The target is a DUF6636 domain-containing protein from Bradyrhizobium, possibly a single domain of it.

Target sequence: MVCQFYTDNGQGVLRCDIMNMETRPRRPADCDLDYGHAFEMSAKGNAERICTGDTVMDPSLPVLAYGEVWRRAGFTCRSEQAGLTCFNAMQHGFSLARGKQELF

Starting nanobody, numbered sequentially along the chain: QVQLQESGGGLVQAGGSLRLSCAASGSSSRIYFWGWYRQAPGKQREFVAISVGSATLYAGSVKGRFTISRDNAKNTVYLQMNSLEPEDTAVYYCNVIDANGEYWGQGTQVTVSA

Here is the predicted structure of the unmutated complex.
């Protein structure tokens, strides 16, 4: 899994891609692009699985060893062998594993 | 700052069950991330389970046998451990992450005899 942090209109945004999923979600009718691999949240907003045709090309998070924590601009991510969990200060985020991807 | 106290460890025969508890105190700040980790003698600390929001994540070695849950009113996380095996013997640590940092308990010993 790869993640990118960037700023949009003065607000931090975290985007993570998972390319190795056991089950892919059904594509929504209003999505003309690829759907399923990309997850995004702003520092204060809800996390979403997004409609996008690209992948993270310029990751800004280091490769985390299992058990390591990354923190920046109100975001926190924790890497484990079973998956990656990221959340913002509003308690929104995503948990990404091969067998299950959850938003919270 | 958050202070964590684990309890519920002990000695149990293989096939048995234990329930661990971890109570958080010291701060009224929201706790976003609750985790259980374990460390056996001579081994690296190992991930067991995470609860954050409505999401849960389990290590493959405990999935189906262990259940993480929490009681937000009591500021407490639990680990229900069923079908215990000798390989589950370890010190179990509570872990919490909030907006200000990461916190660890002192641990509670779980010993599973054959």
């Amino acid at each position: 899994m790869v993640c990118q942090f960037y700023t949009d209109n003065g607000q931090g945004v975290l985007r993570c891609d998972i390319m190795n999923m056991e089950t892919r979600p059904r594509r929504p009718a209003d999505c003309d692009l690829d759907y399923g691999h990309a997850f995004e949240m702003s520092a204060k907003g809800n996390a979403e699985r997004i409609c996008t045709g690209d992948t993270v090309m310029d990751p800004s998070l280091p490769v985390l060893a299992y058990g390591e924590v990354w923190r920046r601009a109100g975001f926190t991510c924790r890497s484990e062998q079973a998956g990656l969990t990221c959340f913002n200060a509003m308690q929104h985020g995503f948990s990404l594993a091969r067998g299950k991807q959850e938003l919270f | 700052q958050v202070q964590l106290q684990e309890s519920g460890g002990g000695l149990v025969q293989a096939g048995g069950s234990l329930r661990l508890s971890c109570a958080a105190s010291g701060s009224s700040s929201r706790i976003y991330f609750w985790g259980w980790y374990r460390q056996a003698p001579g081994k690296q600390r190992e991930f067991v389970a995470i609860s954050v929001g409505s999401a849960t994540l389990y290590a493959g070695s405990v999935k189906g046998r262990f259940t993480i849950s929490r009681d937000n009113a009591k500021n407490t996380v639990y680990l229900q451990m069923n079908s215990l095996e000798p390989e589950d013997t370890a010190v179990y640590y509570c872990n919490v992450i909030d907006a200000n940092g990461e916190y660890w308990g002192q641990g509670t010993q779980v010993t599973v005899s054959a």

Nothing here has been tested at the bench: the structures and every effect on binding are computed predictions.

We begin with two mutations in the binder, phenylalanine 33 to leucine and alanine 99 to leucine, and the predicted outcome is a gain. In CDR1, Leu33 rests against the target's Arg78 and Phe87, as the aromatic ring did. In CDR3, Leu99 keeps the backbone hydrogen bond to the target's Arg71. Nearby packing shifts, perhaps into a better fit, but we cannot credit either mutation alone. Both enter the parent sequence, our best design so far.

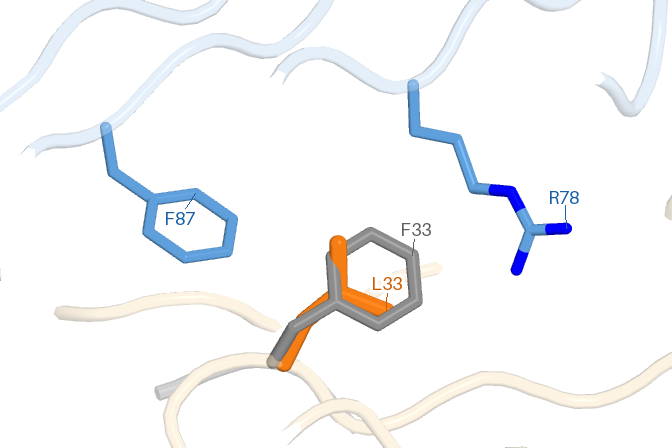
Phenylalanine 33 to leucine beside target Arg78 and Phe87, with the old side chain gray, the new one orange and the target's residues blue. Dashes in these pictures mark polar contacts in a single prediction; a bond that most other predictions lack is treated as absent in the text.

Next come tyrosine 32 to proline and alanine 55 to valine, and the computed verdict is improved binding. Proline gives up the tyrosine's contact and backbone hydrogen bond with target Ala89 but stays against Phe87 and Gln91, while binder Arg30 gains a backbone hydrogen bond to Gln91. In CDR2, Val55 offers more hydrocarbon to the same target residues, Glu102 and Phe104. A stiffer CDR1 or snugger packing could be responsible, and we keep both mutations.

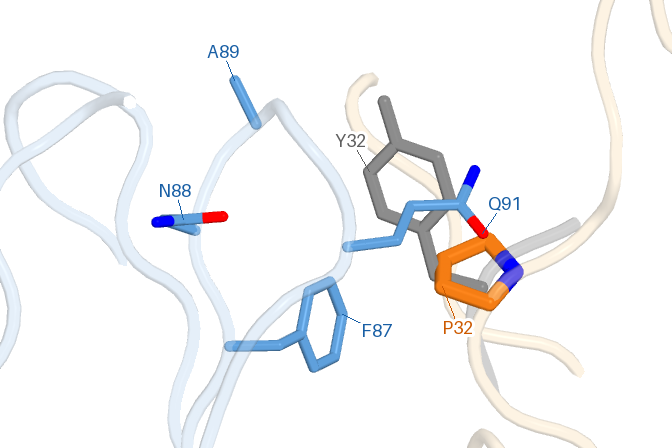
Tyrosine 32 to proline, with target Phe87, Ala89 and Gln91.

As for glycine 53 to leucine with asparagine 95 to aspartate, the binder is predicted to end up binding worse. Leu53 reaches the target's Gln91 and Phe104, where glycine hardly made contact, and Asp95 turns a hydrogen bond with target Arg78 into a salt bridge. Both look attractive, so the contacts do not explain the loss. The parent sequence stands.

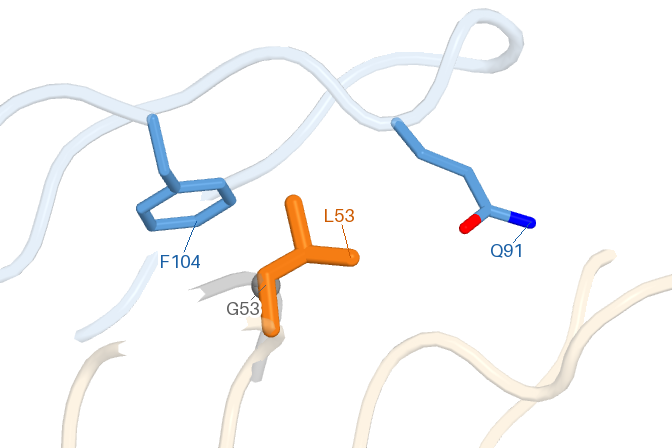
Glycine 53 to leucine, with target Gln91 and Phe104.

For the variant with proline 32 to methionine and leucine 57 to tryptophan, predicted affinity falls sharply. Met32 retains the proline's partners. Trp57, in CDR2, spreads beyond target Ala82 and Gly83 to Ser95, Leu96, Ala97 and Lys100. However, binder Arg30 loses its backbone bond to Gln91, and binder Ile50 leaves Arg78. The bulky ring may displace the binder, or CDR1 may miss its rigid proline.

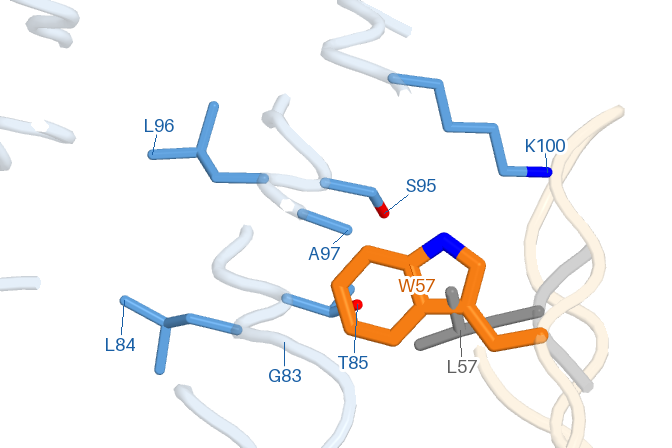
Leucine 57 to tryptophan, with target Gly83, Ser95, Leu96, Ala97 and Lys100.

With serine 54 to isoleucine and leucine 57 to glutamate in place, the binder plausibly binds much worse, according to the prediction. Position 54 only skims the target's Leu103 and Phe104, before and after. Glu57 still touches Ala82 but loses Gly83, and it brings a negative charge near the target's Glu102. Repulsion is a reasonable suspect, although this pair does not isolate it.

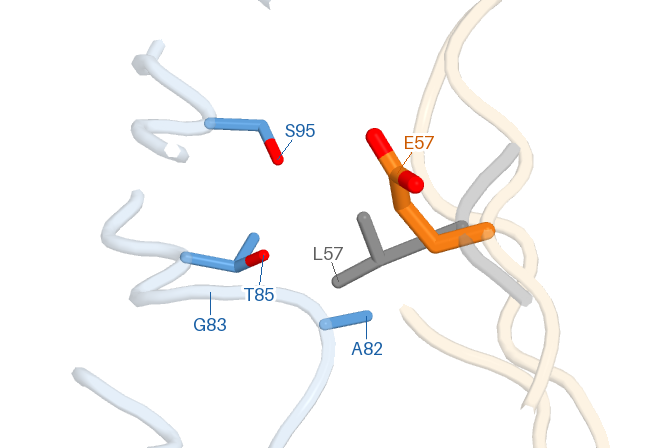
Leucine 57 to glutamate, with target Ala82, Gly83, Thr85 and Ser95.

The predicted outcome for arginine 30 to glutamine with the binder's own glutamate 102 to lysine is a large loss. Gln30 keeps the backbone hydrogen bond to target Gln91 but loses the side-chain one. In CDR3, the glutamate formed a salt bridge with target Arg78. Lysine instead sets a positive charge beside that arginine, and its new hydrogen bond to the backbone of target Gly67 is probably poor compensation.

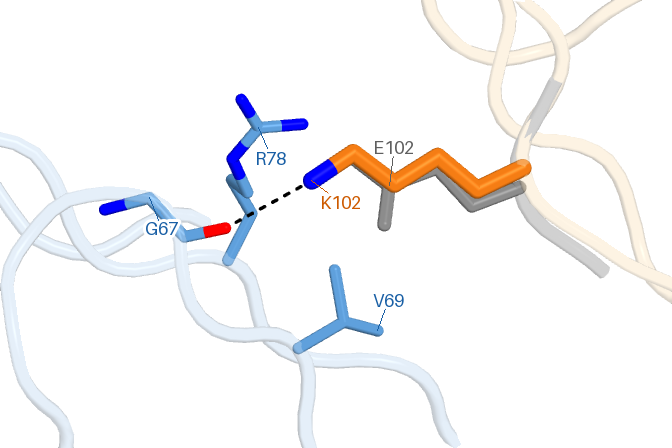
Binder glutamate 102 to lysine, with target Gly67, Val69 and Arg78.

Now take glycine 53 to phenylalanine alone, where the computed verdict is worsened binding. Like the earlier leucine, the ring reaches target Gln91 and Phe104, but here binder Val55 loses its hold on Phe104. Both large residues tried here appear in losing variants, which suggests that CDR2 needs the small size or backbone freedom of glycine.

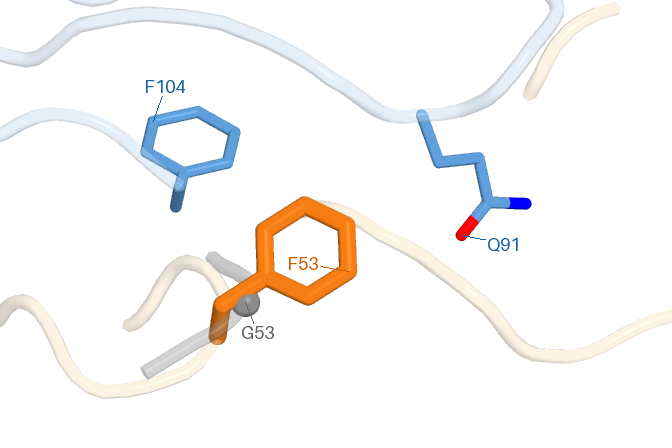
Glycine 53 to phenylalanine, with target Gln91 and Phe104.

As for leucine 99 to arginine with glycine 101 to isoleucine, we end up with weaker predicted binding. Leu99 had a backbone bond to target Arg71 and lay against Ala89, whereas Arg99 finds no stable partner. Ile101 only grazes Arg71, as glycine did. The backbone bond from binder Asp98 to Arg71 also disappears, and Asn100 makes one instead. CDR3 seems to rearrange, perhaps because a positive charge sits poorly near Arg71.

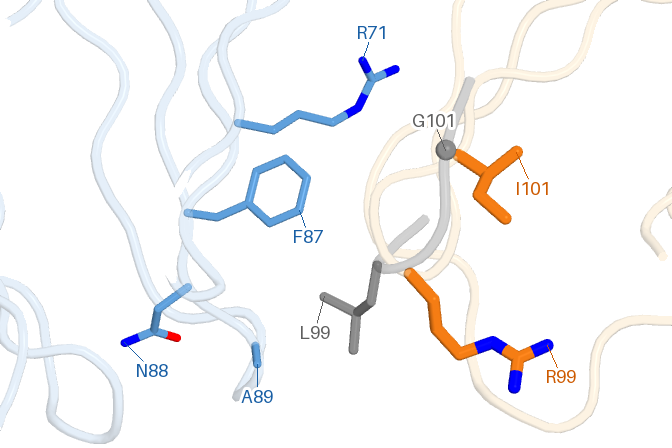
Leucine 99 to arginine and glycine 101 to isoleucine, with target Arg71, Phe87 and Ala89.

For the isoleucine 97 to leucine variant, predicted affinity rises. This CDR3 residue already touches the target's Val69 and Arg78. Leucine keeps both and adds Thr76, while binder Leu99 gains contact with Phe87. The two side chains are equal in size and similarly hydrophobic, so the benefit probably comes from shape, with the branch moved one carbon farther from the backbone. Leu97 joins the parent sequence.

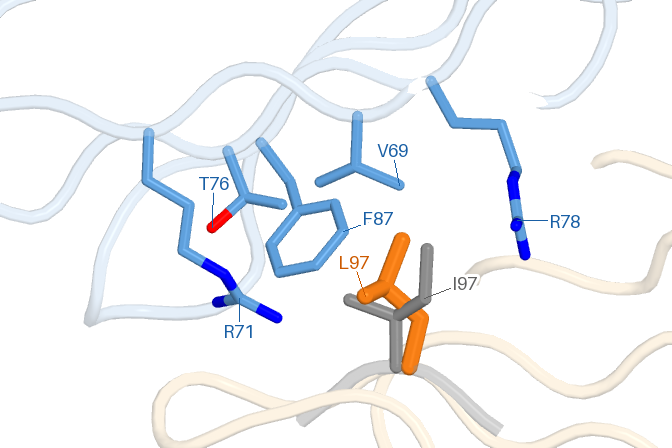
Isoleucine 97 to leucine, with target Val69, Thr76, Arg78 and Phe87.

With isoleucine 31 to lysine, the model suggests that the binder plausibly binds worse. Lysine lies against target Gln91, which isoleucine only brushed, but its CDR1 neighbors suffer: Arg30 loses its backbone bond to Gln91, and Pro32 leaves both Phe87 and Gln91. New contacts elsewhere, including a backbone bond from binder Thr56 to target Lys100, apparently do not make up for this. Ile31 may help hold the loop in position.

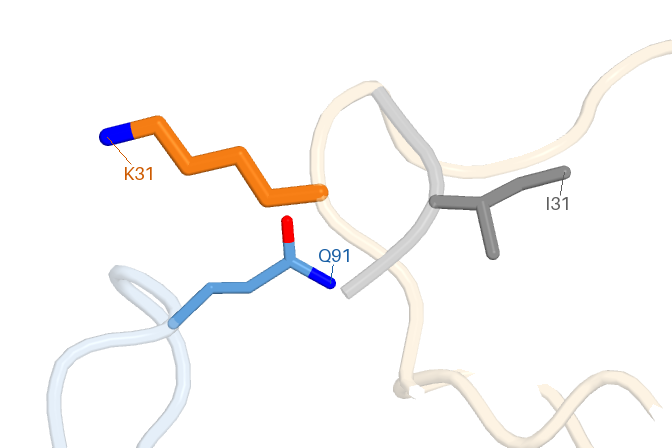
Isoleucine 31 to lysine near target Gln91, with the old binder laid onto the new pose.

For valine 52 to arginine with asparagine 100 to valine, the computed outcome is a heavy loss. Val52, in CDR2, sits against the target's Thr85 and Phe104. Arginine keeps Phe104 and reaches Gln91, hydrogen bonding to its backbone, but abandons Thr85. Position 100 remains at the fringe of target Arg71. A long, charged side chain may be a poor substitute for compact valine, though the other mutation could contribute.

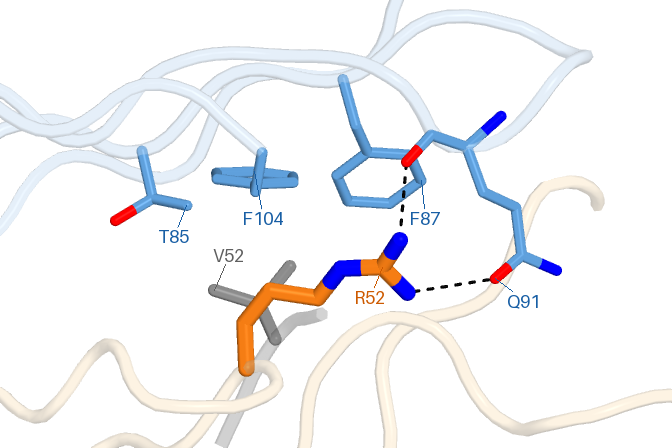
Valine 52 to arginine, with target Thr85, Phe87, Gln91 and Phe104.

On valine 52 to alanine with leucine 57 to methionine, the predicted verdict is worsened binding. Ala52 still touches target Phe104 but falls short of Thr85. Met57 settles against target Ala82 and Gly83, in a region that leucine only skims in the current parent sequence. Both replacements for Val52 thus lose Thr85, hinting that this contact matters, although neither is tested alone.

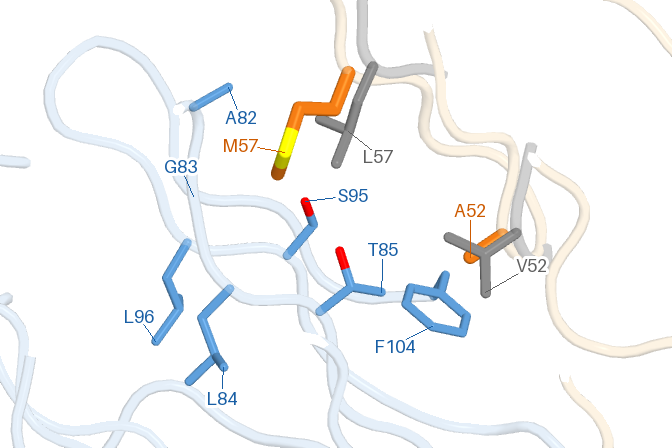
Leucine 57 to methionine and valine 52 to alanine, with target Ala82, Gly83, Thr85 and Phe104.

As for leucine 57 to valine with leucine 97 to lysine, the binder is expected to end up binding far worse. The model cannot place this variant reliably, so we have no new contacts to read. We do know that Leu97 lay against target Val69, Thr76 and Arg78, and lysine would bring a positive charge to that partly hydrophobic, already positive patch.

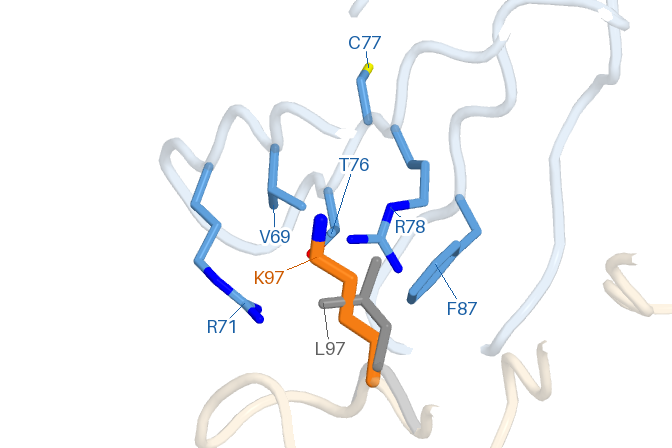
Leucine 97 to lysine, with the variant laid onto the earlier design's pose beside target Val69, Thr76 and Arg78.

For the variant with leucine 97 to arginine and asparagine 100 to glycine, predicted affinity falls steeply. Again no trustworthy binding position emerges. Asn100 had little contact with target Arg71, although glycine could loosen the loop. What this variant shares with the previous one is a positive residue replacing Leu97 next to target Arg78, making that the likelier cause.

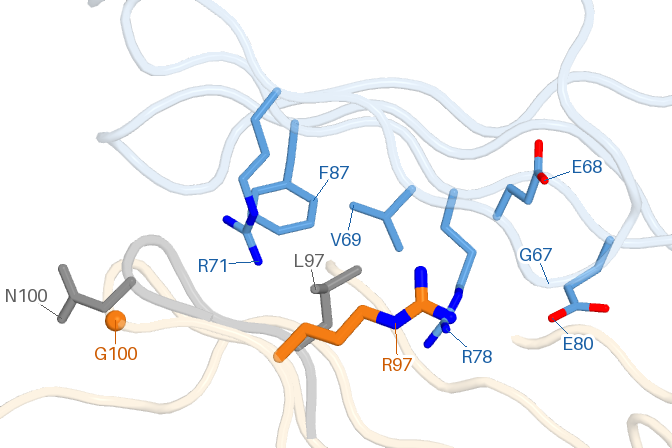
Leucine 97 to arginine and asparagine 100 to glycine, with the variant laid onto the earlier design's pose beside target Val69, Arg71 and Arg78.

With only leucine 97 to proline in place, the prediction is that the binder plausibly binds much worse. Proline keeps target Val69 and Arg78 but loses Thr76. Binder Leu99 also moves toward Gly74, giving up Phe87 and its backbone bond to Arg71. Being nonpolar is apparently not enough: position 97 seems to need leucine's reach and a backbone free of proline's constraint.

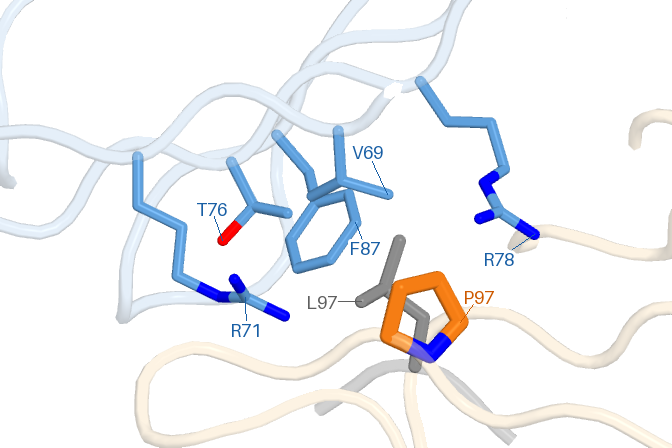
Leucine 97 to proline, with target Val69, Arg71, Thr76, Arg78 and Phe87.

The predicted outcome for arginine 30 to serine is a wash. Serine preserves both the backbone and side-chain hydrogen bonds to target Gln91, so arginine's length and charge appear dispensable. That also points, indirectly, toward the charge reversal at binder position 102 as the main problem in the earlier variant carrying Gln30. The parent sequence keeps Arg30.

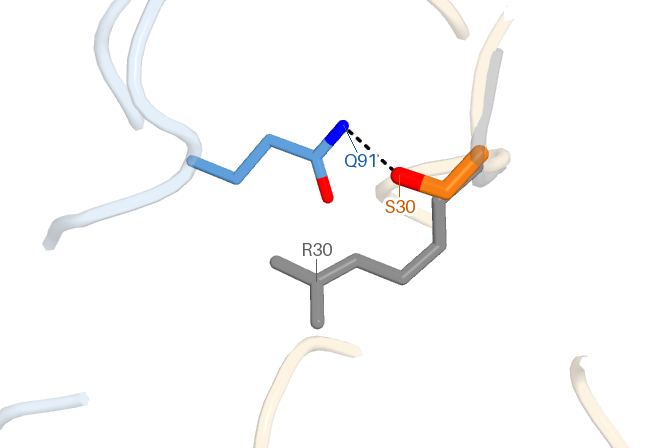
Arginine 30 to serine, with target Gln91.

The best design overall is therefore the parent sequence carrying Pro32, Leu33, Val55, Leu97 and Leu99. It is predicted to bind far better than the starting nanobody, with a confidently modelled interface.

Its sequence is: QVQLQESGGGLVQAGGSLRLSCAASGSSSRIPLWGWYRQAPGKQREFVAISVGSVTLYAGSVKGRFTISRDNAKNTVYLQMNSLEPEDTAVYYCNVLDLNGEYWGQGTQVTVSA

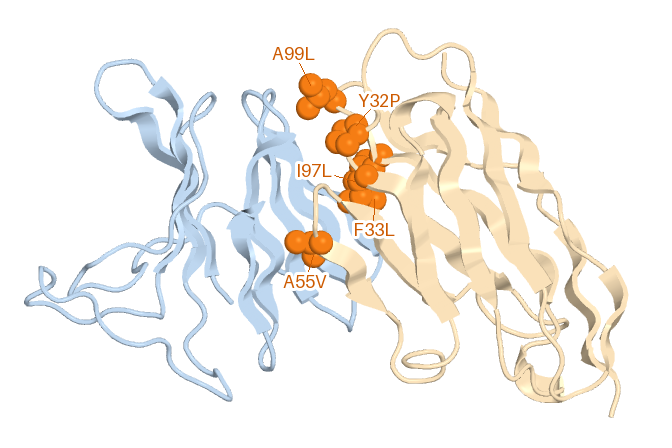
The whole final complex, with the target pale blue, the binder pale orange and the side chains that differ from the start as orange spheres.

So what does this target want? Around its Arg78, the predictions favor a binder with an acidic residue at 102, a neutral hydrogen-bonding asparagine at 95, and nonpolar packing from Ile50 and especially Leu97, the only gain traced to a single mutation. The target's Phe87 is covered by binder Pro32, Leu33 and Leu99. Its Arg71 takes hydrogen bonds from the CDR3 backbone at 98, 99 and 101, and its Gln91 from position 30, where arginine or serine serves. Compact valines at 52 and 55 suit the target's Phe104, while framework Tyr37 and Phe47, never varied, meet its Glu80.

The predictions argue against proline at binder position 97, lysine at 31 and bulk at 53. Less directly, since the evidence comes from paired mutations, they discourage positive charge at 52, 97, 99 or 102, shrinking Val52, and replacing Leu57, especially with a large ring or an acid. Above all, they favor modest, well-fitting side chains that preserve the loops' existing hydrogen bonds over larger ones that simply touch more of the target.